Researcher: The target is the HicB-like antitoxin of toxin-antitoxin system domain-containing protein, from the Terrabacteria group.

Target sequence: MTADERGHYSMVIEWEPQDRIFVVTVPELPGCRSHGETYEEALRQGREVIDLWLDAARDWGTPIPPPRYFDLGDDRAHTLSTPGAAPVGVQ

Starting minibinder: SEEEALERILRRLRRNLRPGSAVENIAVSQIEDLMRLRRLKSKIRAIKIIIRRFKKLVKHAASEEEAEAIREAIEELKELLEELEAQQ

Here is the predicted structure of the unmutated complex.
Amino acid sequence: MTADERGHYSMVIEWEPQDRIFVVTVPELPGCRSHGETYEEALRQGREVIDLWLDAARDWGTPIPPPRYFDLGDDRAHTLSTPGAAPVGVQ
Amino acid sequence: SEEEALERILRRLRRNLRPGSAVENIAVSQIEDLMRLRRLKSKIRAIKIIIRRFKKLVKHAASEEEAEAIREAIEELKELLEELEAQQ
């Protein structure tokens, strides 16, 4: 699968402190995740797991969600995604 | 069968890895991804990738019990890879 066929899917790379590992998830693609010991490794693994997810979707004929594109309005979504009513994060 | 081998791997991982840990979640999701593939070439590519990922994941196991469960999964995936490559 070429880079163009991977589309422009989002990747979120987060540190998981208990297992001391970077976790990459792809918000548009349910269950699409991998890991890495560095940001760079997690990014590389994310690209590979997107390929696998898309292959599985094509094999089953499952609708492929479109990529989420950058939107200036998304800044508020990041602030509001943490549970709790106030802007102060609750973890 | 291949499906039976993957189901056995999945059961062993769920039994032996800390429930809810990132290690468990990553390992299980990658076997489930593999189970969804149908085409032989896609399966072969995925198994090679997952073996490489599991080798790195072993380093993050919280116990020898967890590390051994991941190593056993690697060995079973290698056996499955050889079987599938013979079909190619």

Modeller: The structures here are computed, and every effect on binding is a prediction drawn from them rather than a measurement.

Researcher: What does N16D/D33L do to the starting binder?

Modeller: It is predicted to bind much more tightly and becomes the running best. In binder helix 2, Asp33 only grazes target Gly31 and Val49, whereas Leu33 rests against target Leu52 and Trp53. Replacing a charge with a hydrocarbon beside these nonpolar residues probably explains the gain. Position 16, in helix 1, makes no lasting contact either way, though the two changes are not separated.

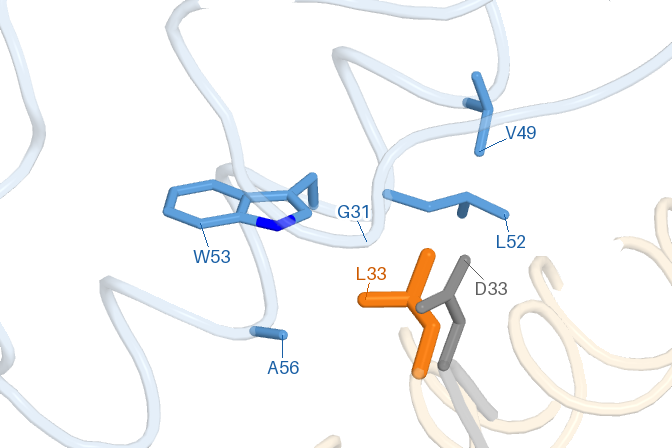
D33L beside target Val49, Leu52 and Trp53, with the old side chain gray, the new one orange and target residues blue. These views use one predicted model apiece and draw its polar contacts as dashes; the discussion ignores those that don't recur across predictions.

Researcher: Building on that, what about R36V/L57A?

Modeller: Predicted binding is much weaker. In the running best, binder Arg36 contacts target Ala56 and makes a backbone hydrogen bond to Trp60, while Leu57 in binder helix 3 lies against target His35. Smaller side chains may remove that support, but the variant cannot be placed reliably, so its contacts are unknown.

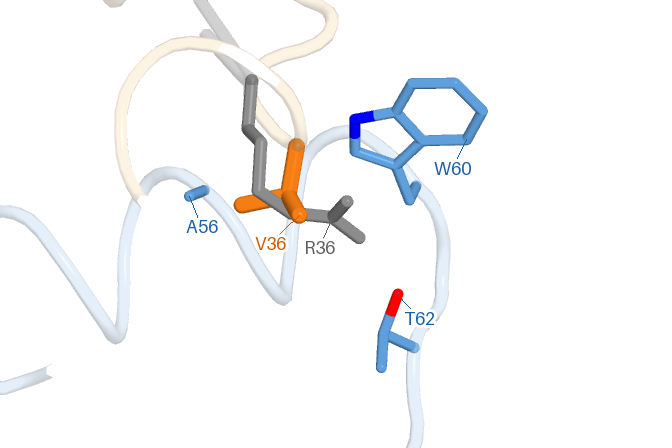
R36V near target Ala56, Trp60 and Thr62.

Researcher: And N25D/R52F?

Modeller: This variant is predicted to bind more weakly. Binder Asp25 gains a salt bridge with target Arg33, which Asn25 hardly reaches. However, binder Arg52 gives up its salt bridge with target Glu48, and Phe52 leans on target Gln45 instead. Some neighboring packing also disappears, and these losses may outweigh the new charge pair.

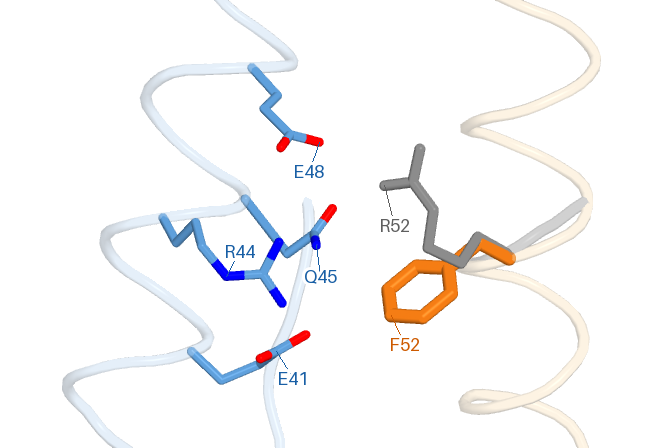
R52F near target Arg44, Gln45 and Glu48.

Researcher: How does I26D/R39K fare?

Modeller: It is expected to bind much more weakly. Binder Asp26 lies against target Ser34 and His35, as Ile26 does, and adds hydrogen bonds to His35, but these may not repay the cost of shielding a charge from water. In the binder's loop, Lys39 still touches target Asp59 but lacks Arg39's salt bridge. Either change could be responsible.

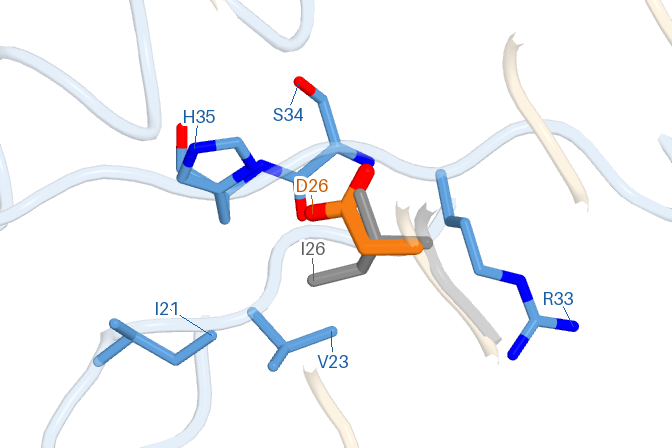
I26D beside target Arg33, Ser34 and His35.

Researcher: What happens with R18E/L37M?

Modeller: The prediction is weaker binding. Binder loop residue Arg18 pairs with target Asp19, whereas Glu18 has the same charge as that partner and makes no stable contact. Binder Met37 touches target Leu52 and Ala56, where Leu37 touches Asp55 and Ala56. The lost salt bridge is a plausible cause.

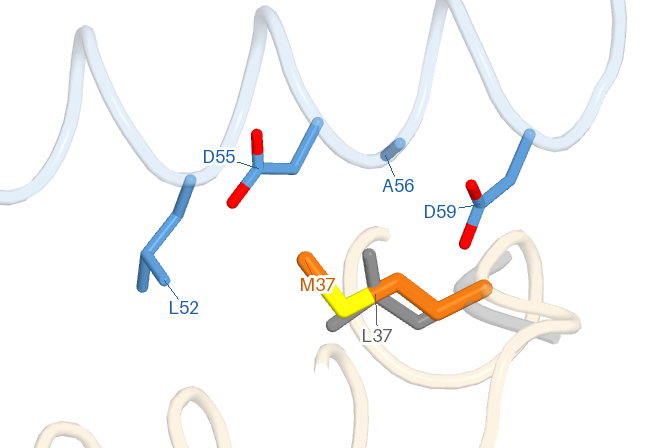
L37M among target Leu52, Asp55, Ala56 and Asp59.

Researcher: What about Q30A/L37F?

Modeller: This pair is predicted to bind more tightly, and both changes join the running best. Binder Phe37 keeps leucine's contacts with target Asp55 and Ala56 and also reaches Leu52 and Asp59. Binder Ala30 loses glutamine's hydrogen bonds to target Arg33 and Ser34. The ring's wider coverage of the target helix may more than compensate.

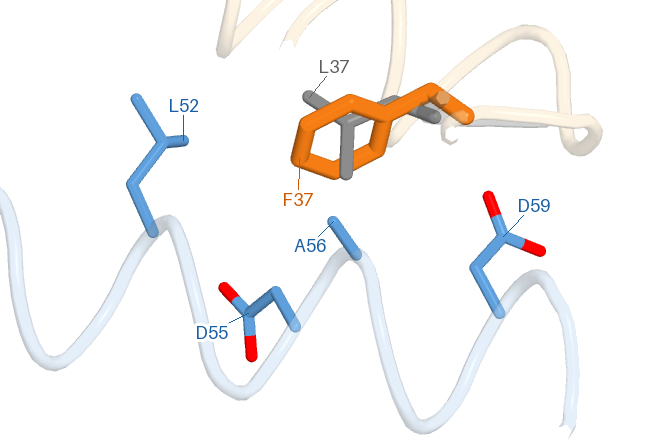
L37F among target Leu52, Asp55, Ala56 and Asp59.

Researcher: How does L33D/R53W/H60Y compare?

Modeller: It is predicted to bind much more weakly, and the binder sits differently. Its residue 33 leaves target Leu52 and Trp53 to hydrogen-bond with Ser34. In binder helix 3, residue 53 moves from target Ser34, His35 and Gln45 to Gly31 and Cys32, and residue 60 from target Asp19, Arg20 and Ile21 to Trp60. Losing the nonpolar Leu33 may drive this, but there are three candidate causes.

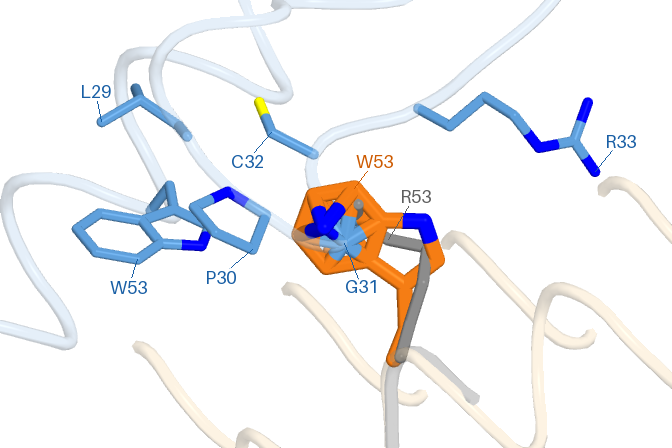
An overlay of R53W with target Gly31, Cys32, Arg33 and Trp53.

Researcher: And S29G/L33D?

Modeller: Much weaker binding is predicted here too, again with the binder repositioned. Its Gly29 loses serine's contact with target Arg33, and its Asp33 hydrogen-bonds to target His35 instead of covering Leu52 and Trp53. This also points to binder Leu33 as an anchor, although glycine may loosen helix 2 as well.

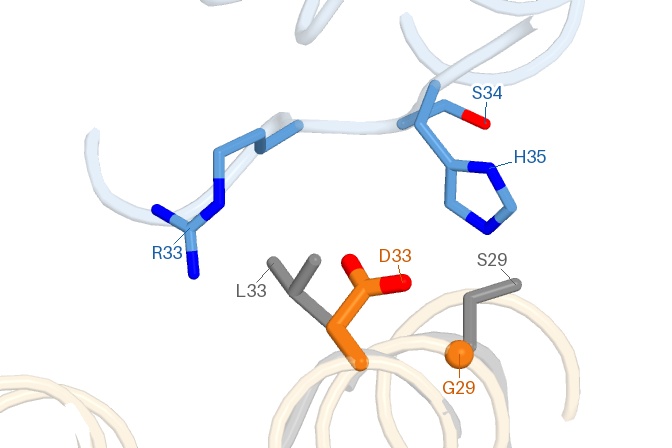
An overlay of S29G/L33D with target Arg33, Ser34 and His35.

Researcher: What comes of L33E/R45G/K56R?

Modeller: The variant is expected to bind much more weakly, and no dependable arrangement emerges. It puts a charge where binder Leu33 meets target Leu52 and Trp53, removes the Arg45 side chain that pairs with target Asp55, and replaces Lys56, the partner of target Glu41. The first two look more disruptive chemically, but there are no new contacts to judge by.

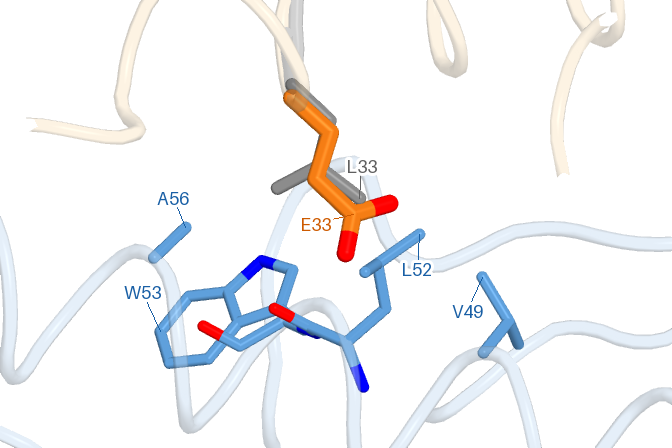
An overlay of L33E with target Val49, Leu52, Trp53 and Ala56.

Researcher: What about R18H/F37E/K59R?

Modeller: Modelled binding is much weaker, and the binder shifts position. Its His18 lacks arginine's salt bridge with target Asp19, and its Glu37 keeps none of phenylalanine's packing. Binder Arg59 pairs with target Glu48, whereas Lys59 just brushes target Glu37. Losing two loop attachments together probably unsettles the interface.

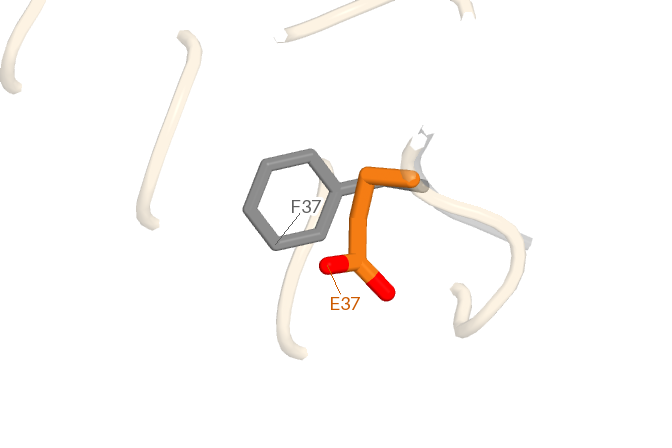
An overlay of the binder's F37E change.

Researcher: How about A22H/L33M/F37N?

Modeller: These changes give much weaker predicted binding. Binder Met33 retains leucine's partners, target Leu52 and Trp53. Binder Asn37 touches target Ala56 and hydrogen-bonds to Asp59 but covers less of the helix than Phe37. Binder His22 meets target Glu16 and Val23 but drops Ala22's contacts with target Asp19, and binder Val23 loses its backbone hydrogen bond there too. The losses at both sites may matter.

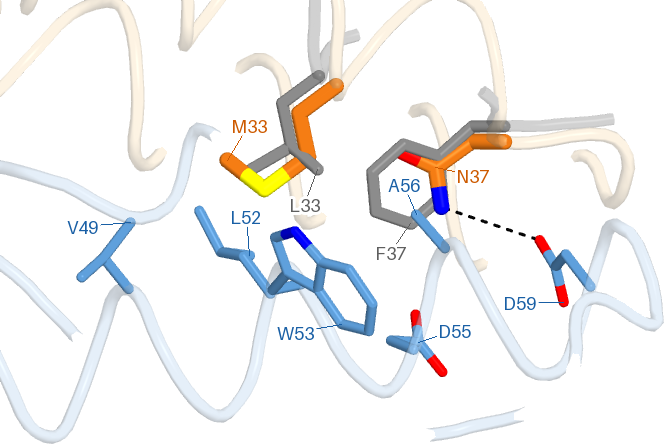
L33M/F37N beside target Leu52, Trp53, Ala56 and Asp59.

Researcher: What does N25E/I26V do?

Modeller: It is predicted to bind about as tightly, so the running best stays. Binder Glu25 forms a salt bridge with target Arg33 that Asn25 lacks, and Val26 preserves isoleucine's contact with target His35. Binder Arg53 loses a hydrogen bond to target Gln45. A smaller nonpolar residue at 26 seems tolerable, though opposing effects could be cancelling.

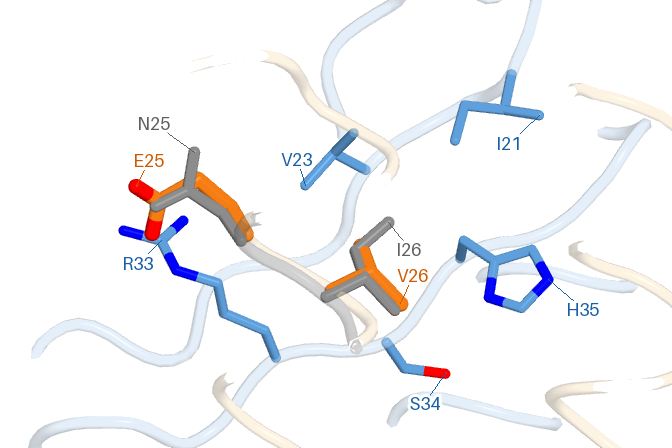
N25E/I26V near target Arg33, Ser34 and His35.

Researcher: And F37M/R53W/K59R?

Modeller: This combination is predicted to bind more tightly and becomes the running best. Like Arg53, binder Trp53 lies against target Ser34, His35 and Gln45, but it also reaches the nonpolar Val49 and Leu52 and hydrogen-bonds to Glu48. Binder Arg59 turns a glancing contact with target Glu37 into a salt bridge, while binder Met37 keeps phenylalanine's contacts with target Leu52 and Ala56. The large indole ring plausibly helps, but no change is isolated. Each appears earlier in a variant predicted to bind more weakly, so the accompanying changes matter.

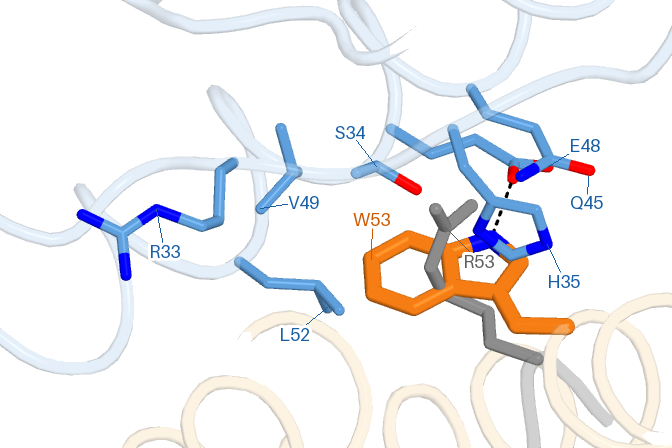
R53W among target His35, Gln45, Glu48, Val49 and Leu52.

Researcher: From there, what about M37Y/H60R?

Modeller: It is predicted to bind much more weakly. Binder Tyr37 keeps methionine's partners, adding target Asp55 and a hydrogen bond to the Leu52 backbone. Binder Arg60 gains a salt bridge with target Glu37, but loses histidine's hydrogen bond to the target Asp19 backbone and brings positive charge near target Arg20. That repulsion, with contacts lost elsewhere, may explain the result, though tyrosine could contribute.

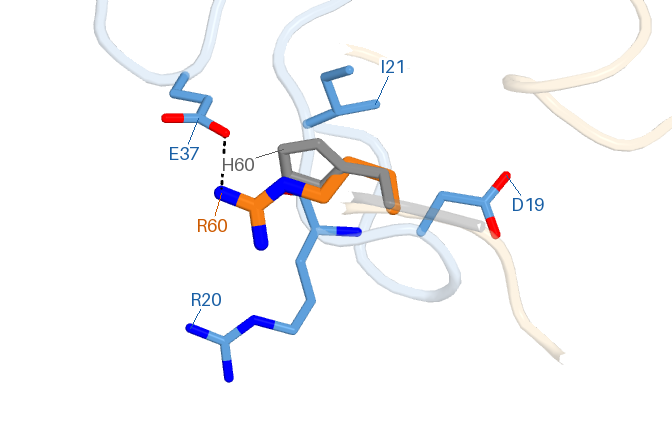
H60R beside target Asp19, Arg20, Ile21 and Glu37.

Researcher: How does K56L/L57Y fare?

Modeller: Weaker binding is expected. Binder Lys56 has a salt bridge with target Glu41 and a hydrogen bond to Gln45. Leucine can make neither and settles against target His35 and Glu37. Binder Tyr57 adds a hydrogen bond to leucine's contact with target His35, while binder Ile26 slips off that residue. The lost polar contacts and rearranged packing may both be costly.

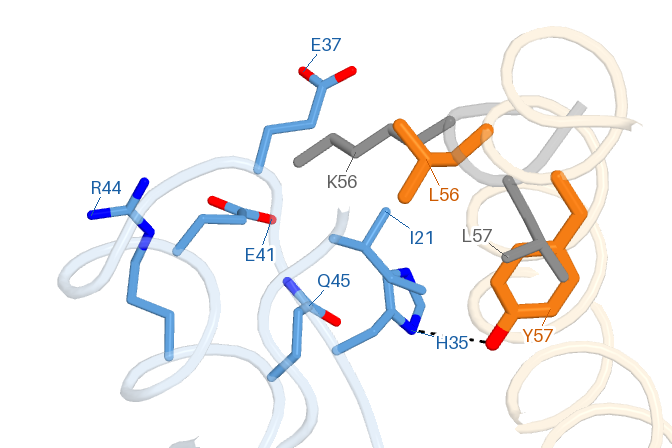
K56L/L57Y near target His35, Glu37, Glu41 and Gln45.

Researcher: What happens with R36Q/R39E/R52H?

Modeller: The variant is predicted to bind more weakly. Binder residue 36 only skims the target either way. Binder Glu39 keeps the backbone hydrogen bond to target Asp59 but loses the salt bridge, and His52 gives up arginine's pairing with target Glu48. Removing positive charge opposite this acidic helix is the likely cause.

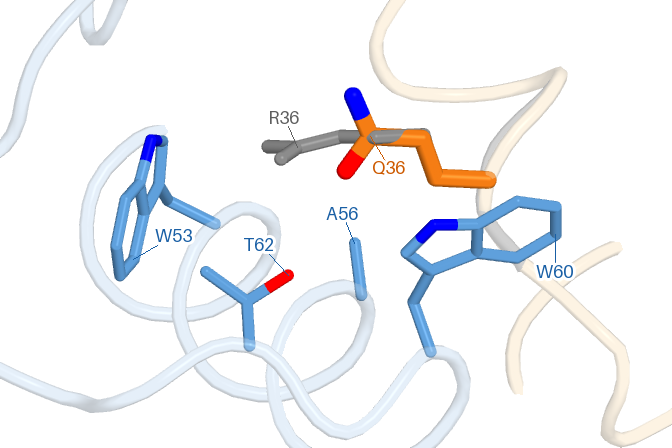
R36Q near target Trp53, Ala56 and Trp60.

Researcher: Which design is best overall?

Modeller: The one carrying N16D/Q30A/D33L/L37M/R53W/K59R. It has a confidently modelled interface and is predicted to bind much more tightly than the start.

Final sequence: SEEEALERILRRLRRDLRPGSAVENIAVSAIELLMRMRRLKSKIRAIKIIIRWFKKLVRHAASEEEAEAIREAIEELKELLEELEAQQ

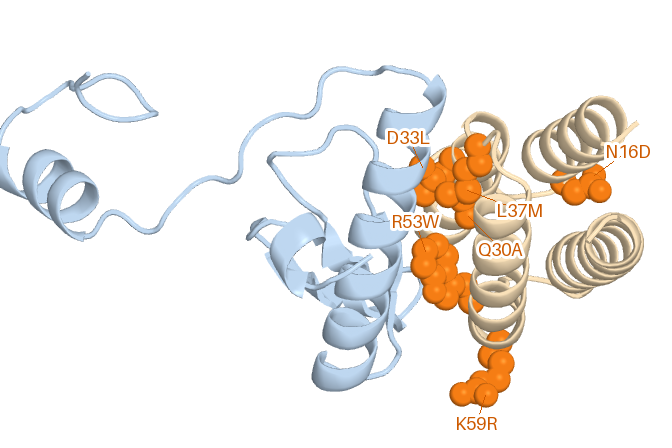
The final complex, with the target pale blue, the binder pale orange and side chains that differ from the start as orange spheres.

Researcher: What does this target want from a binder?

Modeller: Every variant combines changes, so preferences at single positions are inferred. The predictions favor nonpolar coverage of target Val49, Leu52, Trp53 and Ala56, supplied by binder Leu33, Trp53 and methionine or phenylalanine at 37. Against target His35, they favor isoleucine or valine at binder position 26 and leucine at 57.

Around that core, they favor positive charges facing the target's acids: binder Arg18, Arg39, Arg45, Arg52, Lys56 and Arg59 pair with target Asp19, Asp59, Asp55, Glu48, Glu41 and Glu37, respectively. The binder's small Ala22 and its His60 suit the region around target Asp19.

They disfavor acidic residues at binder positions 26, 33 and 37, arginine beside target Arg20, and giving up established salt bridges, even when new hydrogen bonds appear in exchange.